# A nanobody against a YgiT-type zinc finger protein

The target is a YgiT-type zinc finger domain-containing protein from Lentisphaerota.

Target sequence: MICDNCGKNRAFKRKMTHSYGKGKNLVLIENIPVIDCPDCGEQVLTSDTLKEIENIRKGGDKQLKQRFIPVAQFA

Starting nanobody, numbered sequentially along the chain: QVQLQESGGGLVQAGGSLRLSCAASERISSFAKMGWFRQAPGREREFLAQIRFRTGSLYYAESVKDRTTISRDNAKNTVYLEMNNLNADDTGIYFCAAYRRVSGGWGIKVAYWGQGTQVTVSS

The two are predicted to dock like this:
Amino acid sequence: MICDNCGKNRAFKRKMTHSYGKGKNLVLIENIPVIDCPDCGEQVLTSDTLKEIENIRKGGDKQLKQRFIPVAQFA
Amino acid sequence: QVQLQESGGGLVQAGGSLRLSCAASERISSFAKMGWFRQAPGREREFLAQIRFRTGSLYYAESVKDRTTISRDNAKNTVYLEMNNLNADDTGIYFCAAYRRVSGGWGIKVAYWGQGTQVTVSS
């Protein structure tokens, strides 16, 4: 598909994982639909997708899965 | 919610010009960029022009850059598209889009779209 940023016909739909918040309030959201351009690096969400992310961060109506994740820290 | 309203479409004669407006419900300086697109029946949406607000940089699709101008009026929260020397291939629905950086999104942007305005070029 045509990239909205660079105009090349290289953009594609993919799923991404992104974290929100910090420390004990960290939420990991998987399978976020994005349009990604490998040539210029532009990544774009629909406004509906952003609204869904915000609802998840506010707790929504559904219980989130809990997982233990190893954490590494740089000094 | 961001809302965008396109206006200025309609019937235009071949060889004529179009002048479209996109009014935003928020200050346009709050966006990273805004742009214009169009879609003819049965075709994919086509990029035409964009303006990046931080730098003021303008970008145009090669196919239309010689006859197309994007501009803005911050006081009216409006972005404009002018296109000259129209032909039948310019017929379609013209859309405005605005892009905002997602907080904490590491460069990811969210796109907001207008409803579109029909432009029809008669011969």
């Amino acid at each position: 598909m045509i990239c909205d940023n660079c105009g090349k016909n290289r953009a594609f739909k993919r799923k991404m994982t992104h974290s929100y918040g910090k420390g004990k309030n960290l939420v990991l959201i998987e399978n976020i639909p994005v349009i990604d351009c490998p040539d210029c690096g532009e990544q774009v969400l629909t406004s509906d997708t952003l609204k869904e992310i915000e609802n998840i961060r506010k707790g929504g109506d559904k219980q989130l899965k809990q997982r233990f994740i190893p954490v590494a820290q740089f000094a | 919610q961001v809302q965008l309203q396109e206006s200025g479409g309609g019937l235009v004669q071949a060889g004529g010009s179009l002048r479209l407006s996109c009014a935003a419900s928020e200050r346009i300086s709050s966006f990273a960029k805004m742009g214009w697109f169009r879609q003819a029946p049965g075709r994919e949406r086509e990029f035409l022009a964009q303006i990046r607000f931080r730098t003021g940089s303008l970008y145009y699709a090669e196919s239309v850059k010689d006859r197309t101008t994007i501009s803005r009026d911050n006081a009216k929260n409006t972005v404009y598209l002018e296109m000259n020397n129209l032909n039948a291939d310019d017929t379609g629905i013209y859309f405005c889009a605005a892009y905002r950086r997602v907080s904490g999104g590491w460069g990811i942007k969210v796109a907001y779209w207008g409803q579109g305005t029909q432009v029809t070029v008669s011969s």

The structures and changes in binding described here all come from computation, and none has been measured.

## Around the target's D4 and E42

The first mutant, Y99D in CDR3, is predicted to impair binding. In the starting design, Y99 hydrogen-bonds to the target's D4 and lies against both D4 and V44. The mutant cannot be placed on the target with confidence. Aspartate removes the ring and brings a negative charge toward a residue that already carries one, and either change could be responsible. The starting design remains the incumbent, the best design so far and the base for the next mutant.

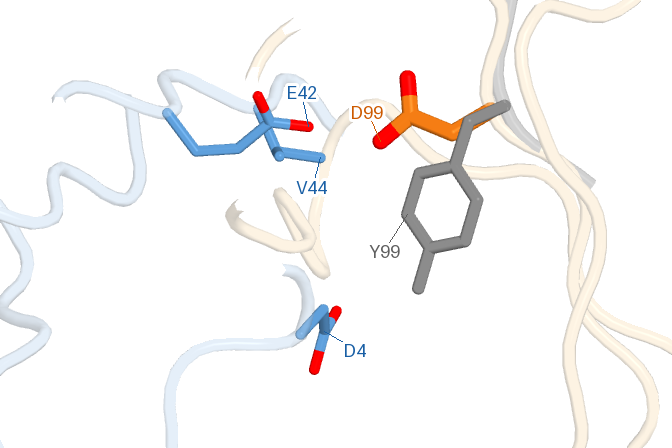
Y99D laid onto the incumbent's pose near the target's D4, E42 and V44, with the old side chain gray, the new one orange and target residues blue. These views use one predicted model apiece and draw its polar contacts as dashes; the text goes by what most predictions agree on, which may be fewer bonds.

With K33E+Y59Q+K109H, computed binding goes down. The binder's K33, in CDR1, and K109, in CDR3, both form salt bridges with the target's E42, and K33 also hydrogen-bonds to its N5. Y59, in CDR2, has no lasting contact. No reliable pose emerges for the mutant. Replacing the lysines with an acid and a mostly neutral histidine probably suits this acidic patch poorly, though the edits cannot be judged separately. None is kept.

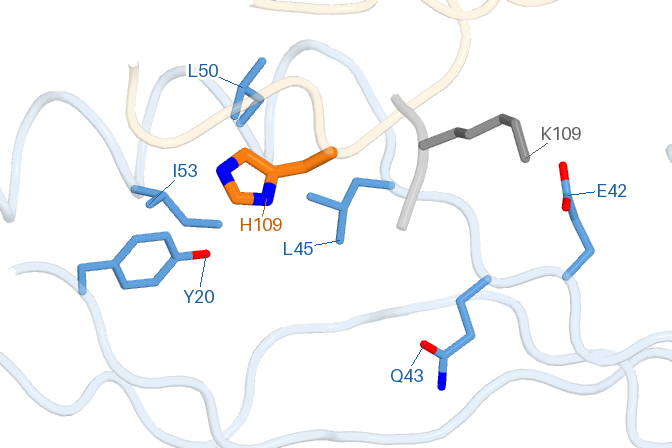
K109H overlaid on the incumbent's pose, with target residues including E42, Q43 and L45.

## CDR3 along the target's strands and helix

G105A is predicted to be harmless, with no evident gain. This CDR3 position only grazes the target's H18, whether it holds glycine or alanine. The loop seems to have room for a methyl group but little for it to touch, and the incumbent keeps its glycine.

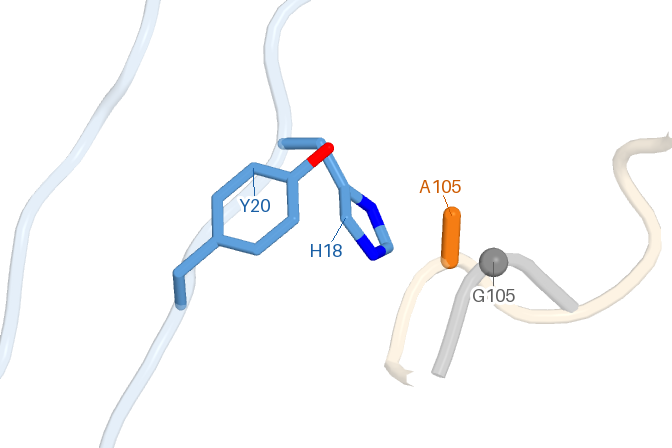
G105A beside the target's H18 and Y20.

K33N+I108S+V110E is expected to hurt. In the incumbent, I108 rests on the target's M16, Q43 and L45, while V110 covers L45, S47 and L50. The mutant, whose placement is uncertain, puts a small polar group and a charge where this largely hydrophobic surface was covered. It also removes the positive charge that the binder's K33 offers to the target's E42. Any of these could account for the loss, and the set is dropped.

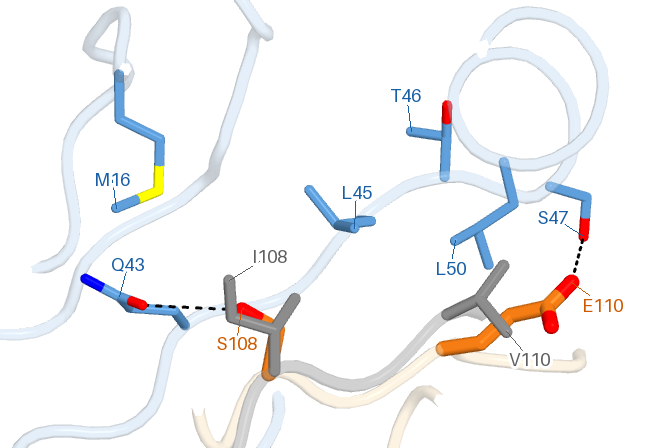
I108S+V110E with target residues including M16, L45, S47 and L50.

I108L leaves computed binding about where it was. Leucine still touches the target's Q43 but loses isoleucine's packing against M16 and L45. The contacts do not explain why this costs so little. Position 108 evidently tolerates another aliphatic shape, but the incumbent stands.

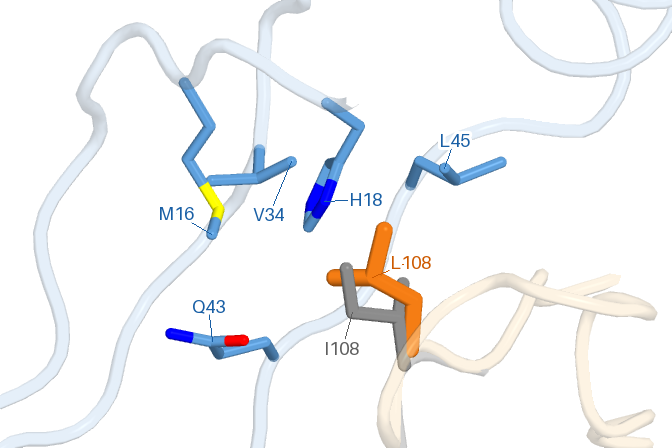
I108L among the target's M16, H18, V34, Q43 and L45.

The mutant Y112I is predicted to diminish binding. Y112, at the end of CDR3, lies against S47 in the target's helix, and with isoleucine the complex has no dependable pose. A broad, flat ring may cover this spot better than a short branched chain, or it may help support the binder's own loop. Tyrosine stays.

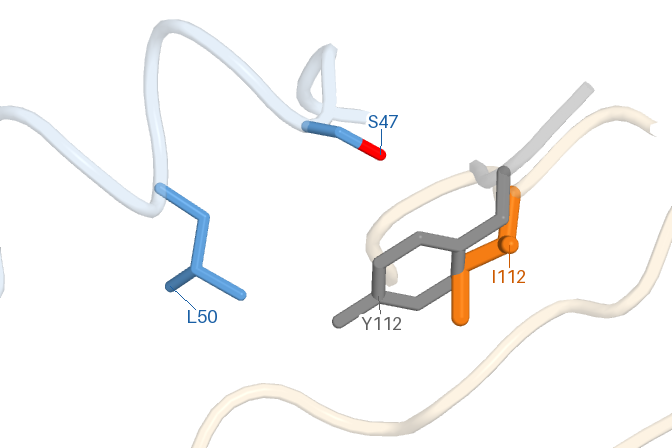
Y112I near the target's S47 and L50.

## CDR2 and the target's N-terminal loop

For F53L, the prediction is essentially no change in binding. Neither phenylalanine nor leucine at this CDR2 position makes a persistent contact with the target, so exchanging one hydrophobic group for another has little to act on. The edit is not adopted.

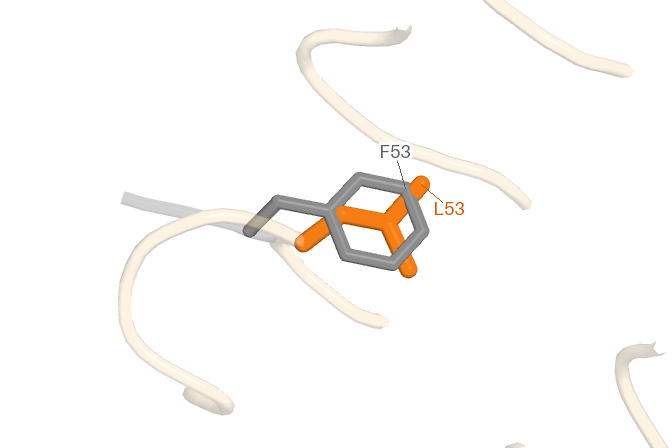
F53L, with no target residue near enough to be drawn.

Q50H+Y99A+Y112G is predicted to be harmful. The incumbent's Q50, in CDR2, hydrogen-bonds to the backbone of the target's D4, while Y99 sits on the target's D4 and V44, and Y112 on its S47. The mutant yields no trustworthy pose. Removing both rings is a plausible cause, since each position has already suffered from a single substitution. The effect of histidine at 50 cannot be read from this combination, which is discarded.

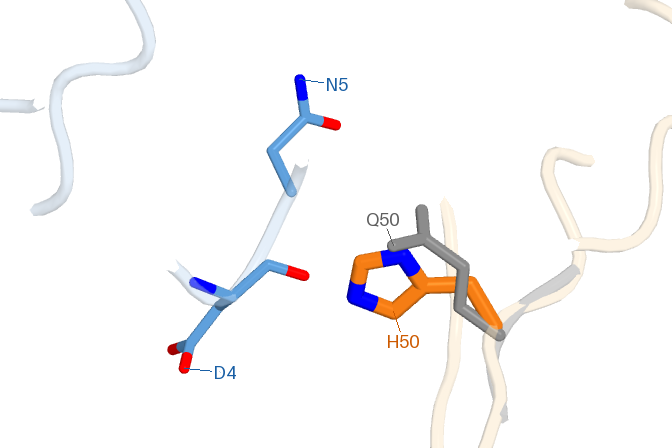
Q50H placed on the incumbent's pose, next to the target's D4 and N5.

Y59L is expected neither to help nor to hurt. Leucine settles against the target's C6, where tyrosine had no consistent contact, and the binder's K33 gains a salt bridge with the target's D4. Added contacts therefore need not add up to a better design. The incumbent retains Y59.

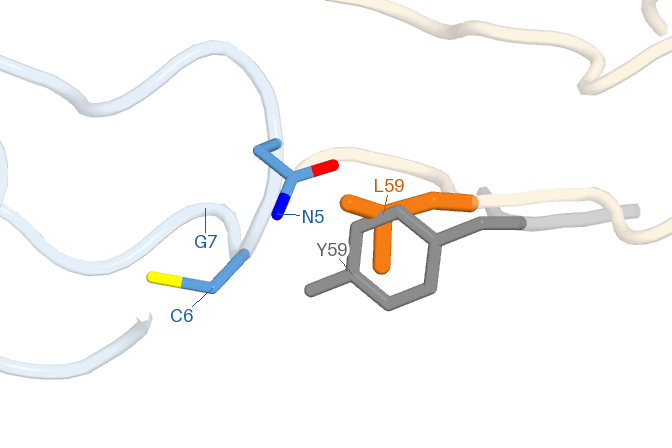
Y59L beside the target's N5, C6 and G7.

K33R is predicted to improve binding. Arginine preserves lysine's salt bridge with the target's E42 and its hydrogen bond to N5. It also packs against N5 and hydrogen-bonds to the backbone of D4, while the binder's Q50 gives up its own bond to that backbone. The flat guanidinium group can donate hydrogen bonds in several directions, which probably lets it span the target's loop and strand better than lysine's single amino group. This mutant becomes the incumbent.

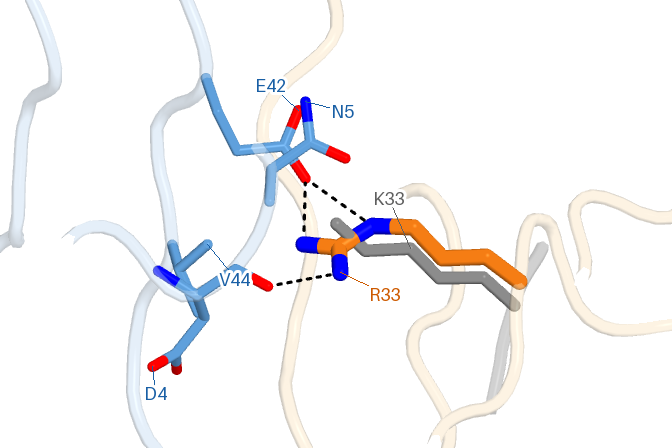
K33R with the target's D4, N5, E42 and V44.

## CDR3 and its neighbors on the hydrophobic face

Under G104S+G107L+V110G, computed binding goes down sharply. In the incumbent, G104 has no stable contact and G107 merely brushes the target's Q43, but V110 packs against its L45, S47 and L50. The mutant's position on the target is unresolved. Glycine at 110 strips away that hydrophobic cover, and side chains at 104 and 107 may forbid backbone angles that the loop needs. The blame cannot be divided, and all three edits are set aside.

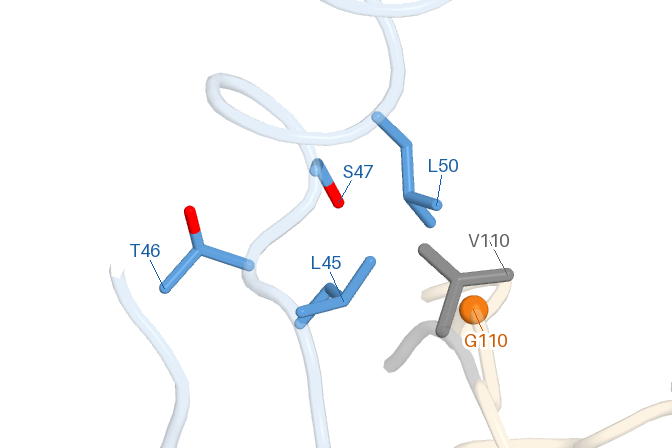
V110G facing the target's L45, T46, S47 and L50.

Y99F is expected to help. Phenylalanine keeps the packing on the target's D4 and V44 and gives up the hydroxyl's hydrogen bond to D4. Other contacts appear around it: the binder's framework residues F47 and W113 meet the target's G7 and D4, respectively, and its Q50 hydrogen-bonds to the target's N5. Taken with the aspartate and alanine mutants, this suggests that the ring is what position 99 needs, and that losing the hydroxyl lets the surfaces fit more closely. F99 joins R33 in the incumbent.

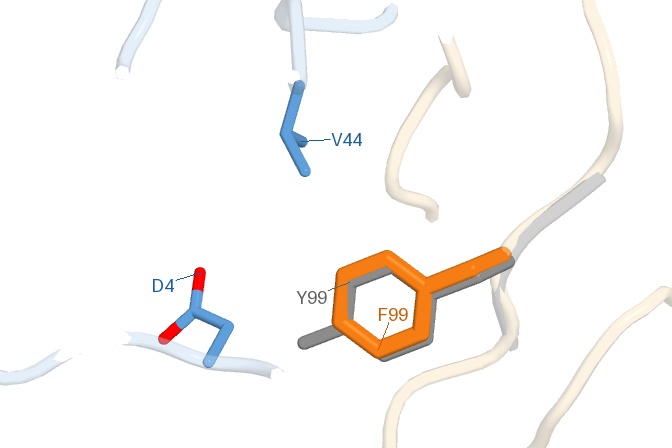
Y99F against the target's D4 and V44.

R52S+L58T+I108V is predicted to boost binding. In CDR2, serine loses the hydrogen bond from R52 to the target's N5, and position 58 stays out of regular contact. In CDR3, valine retains isoleucine's packing on the target's M16, Q43 and L45 and adds V44. The binder's W106 now also reaches the target's M16, I32 and L45. A smaller branched residue at 108 may let the tryptophan settle into this hydrophobic patch, but no mutant tests valine alone. All three edits pass into the incumbent.

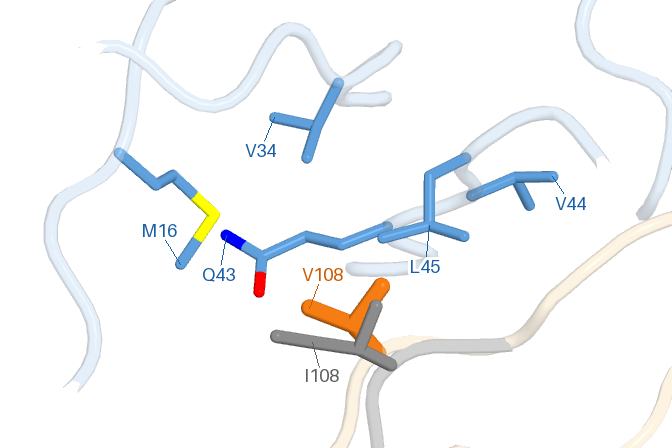
I108V among the target's M16, V34, Q43, V44 and L45.

V108P+V110L+Y112G is predicted to impair binding severely. The edits alter a run of side chains that follows the target from M16 and Q43 past L45 to S47 and L50, and no convincing pose remains. Between them, the binder's K109 and A111 pair backbone to backbone with the target's Q43 and L45, much as neighboring strands do in a sheet. Proline could distort that pairing, leucine could crowd the site, and glycine removes the ring at 112. Which matters most is unknown, and the incumbent is unchanged.

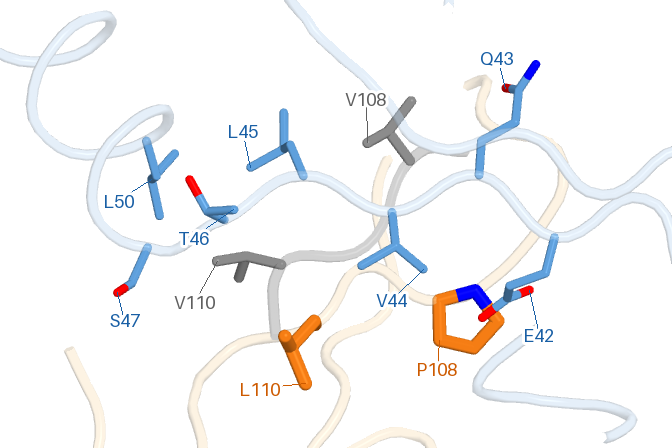
V108P+V110L superimposed on the incumbent's pose, along the target's E42 to S47 and L50.

## The rim of the interface

With S52R+F53I+R101D, computed binding goes up. The restored arginine at 52 makes only glancing contact with the target's N5. Position 53 and the CDR3 position 101 have no sustained contact before or after. Elsewhere, the framework's E44 comes to rest on the target's M1. These contacts do not readily explain the gain, which may arise indirectly through loop shape or charge distribution. The three edits are carried forward together, without credit to any one.

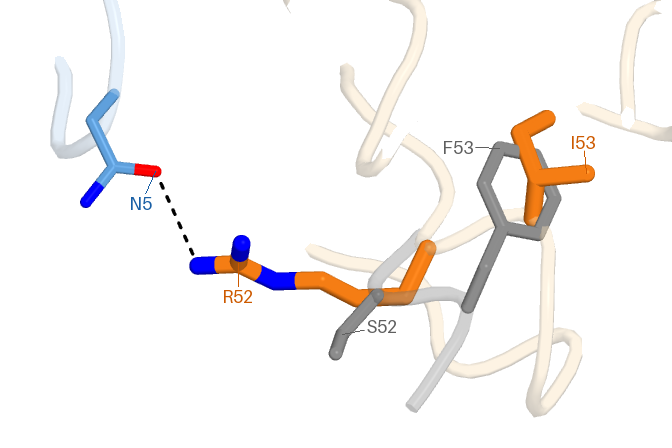
S52R+F53I near the target's N5.

Y112D is expected to hurt. Aspartate scarcely reaches the target's S47, against which tyrosine was packed, and a new hydrogen bond from the binder's Q1 to the target's K51 does not make up the difference. As with isoleucine and glycine here, the missing ring is a likely cause. The incumbent keeps Y112.

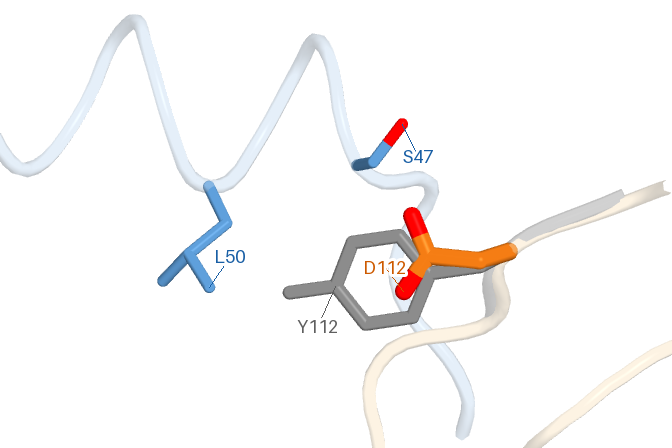
Y112D beside the target's S47 and L50.

R52Y+Y59F+V108P is predicted to diminish binding greatly. In this incumbent, R52 lightly touches the target's N5, while Y59 now packs on its C6 and hydrogen-bonds to that residue's backbone. V108 lies on the target's M16, Q43, V44 and L45. The mutant has no secure pose. Phenylalanine cannot make the hydrogen bond at 59, and tyrosine at 52 trades a flexible charged chain for a rigid ring. Proline at 108 is a suspect because it also appears in another heavy predicted loss, though it is never tested alone. These edits are rejected.

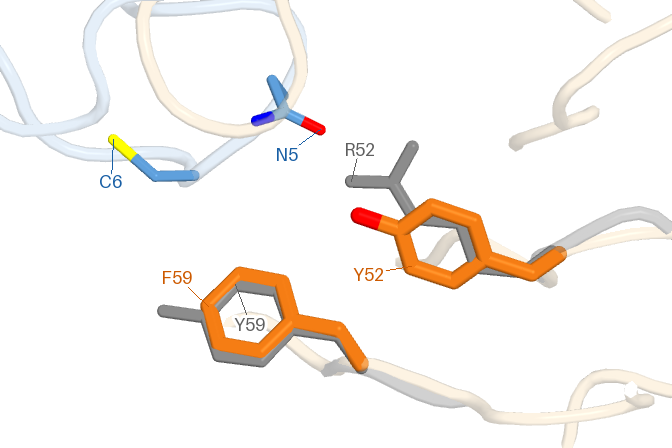
R52Y+Y59F laid onto the incumbent's pose, near the target's N5 and C6.

## What the target asks of a binder

The best design overall is the incumbent left by S52R+F53I+R101D. It differs from the start by K33R+F53I+L58T+Y99F+R101D+I108V, with position 52 back at its original arginine. Its interface is modelled with confidence, and its predicted binding is much better than that of the start.

Final sequence: QVQLQESGGGLVQAGGSLRLSCAASERISSFARMGWFRQAPGREREFLAQIRIRTGSTYYAESVKDRTTISRDNAKNTVYLEMNNLNADDTGIYFCAAFRDVSGGWGVKVAYWGQGTQVTVSS

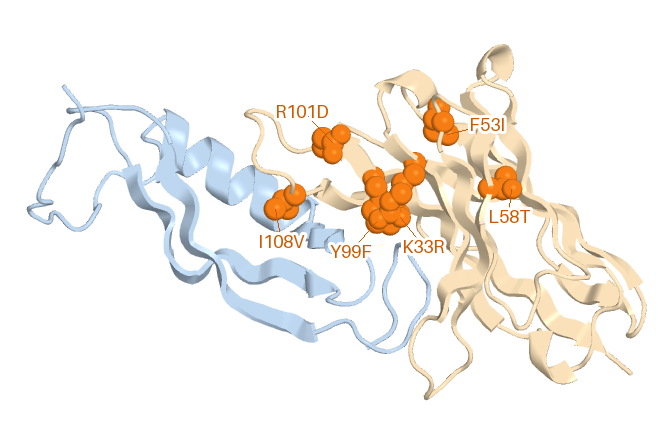
The whole final complex, with the target pale blue, the binder pale orange and the side chains that differ from the start as orange spheres.

Around the target's D4, N5 and E42, the predictions favor positive charge and hydrogen-bond donors. Arginine suits binder position 33 better than lysine, and K109 supplies a further salt bridge to E42. At binder position 99 they favor an aromatic ring over the target's D4 and V44, with phenylalanine preferred to tyrosine. The binder's Q50 and Y59 hydrogen-bond to the target's N-terminal loop, and framework residues F37, E44, F47 and W113 pack around it.

Along the target's strand, the favored designs keep the backbone pairing of binder residues 109 and 111 with the target's Q43 and L45. They cover the adjoining hydrophobic face with W106 and compact branched side chains, valine at both 108 and 110, and they retain tyrosine at 112 against the target's S47.

The predictions argue against an acid at 99 and against removing the ring at 99 or 112. On the weaker evidence of combined edits, they also disfavor loss of positive charge at 33 and 109, polar residues at 108 and 110, proline at 108 and glycine at 110. Modest substitutions at binder positions 53, 59 and 105 make little predicted difference in the designs where they are tested alone.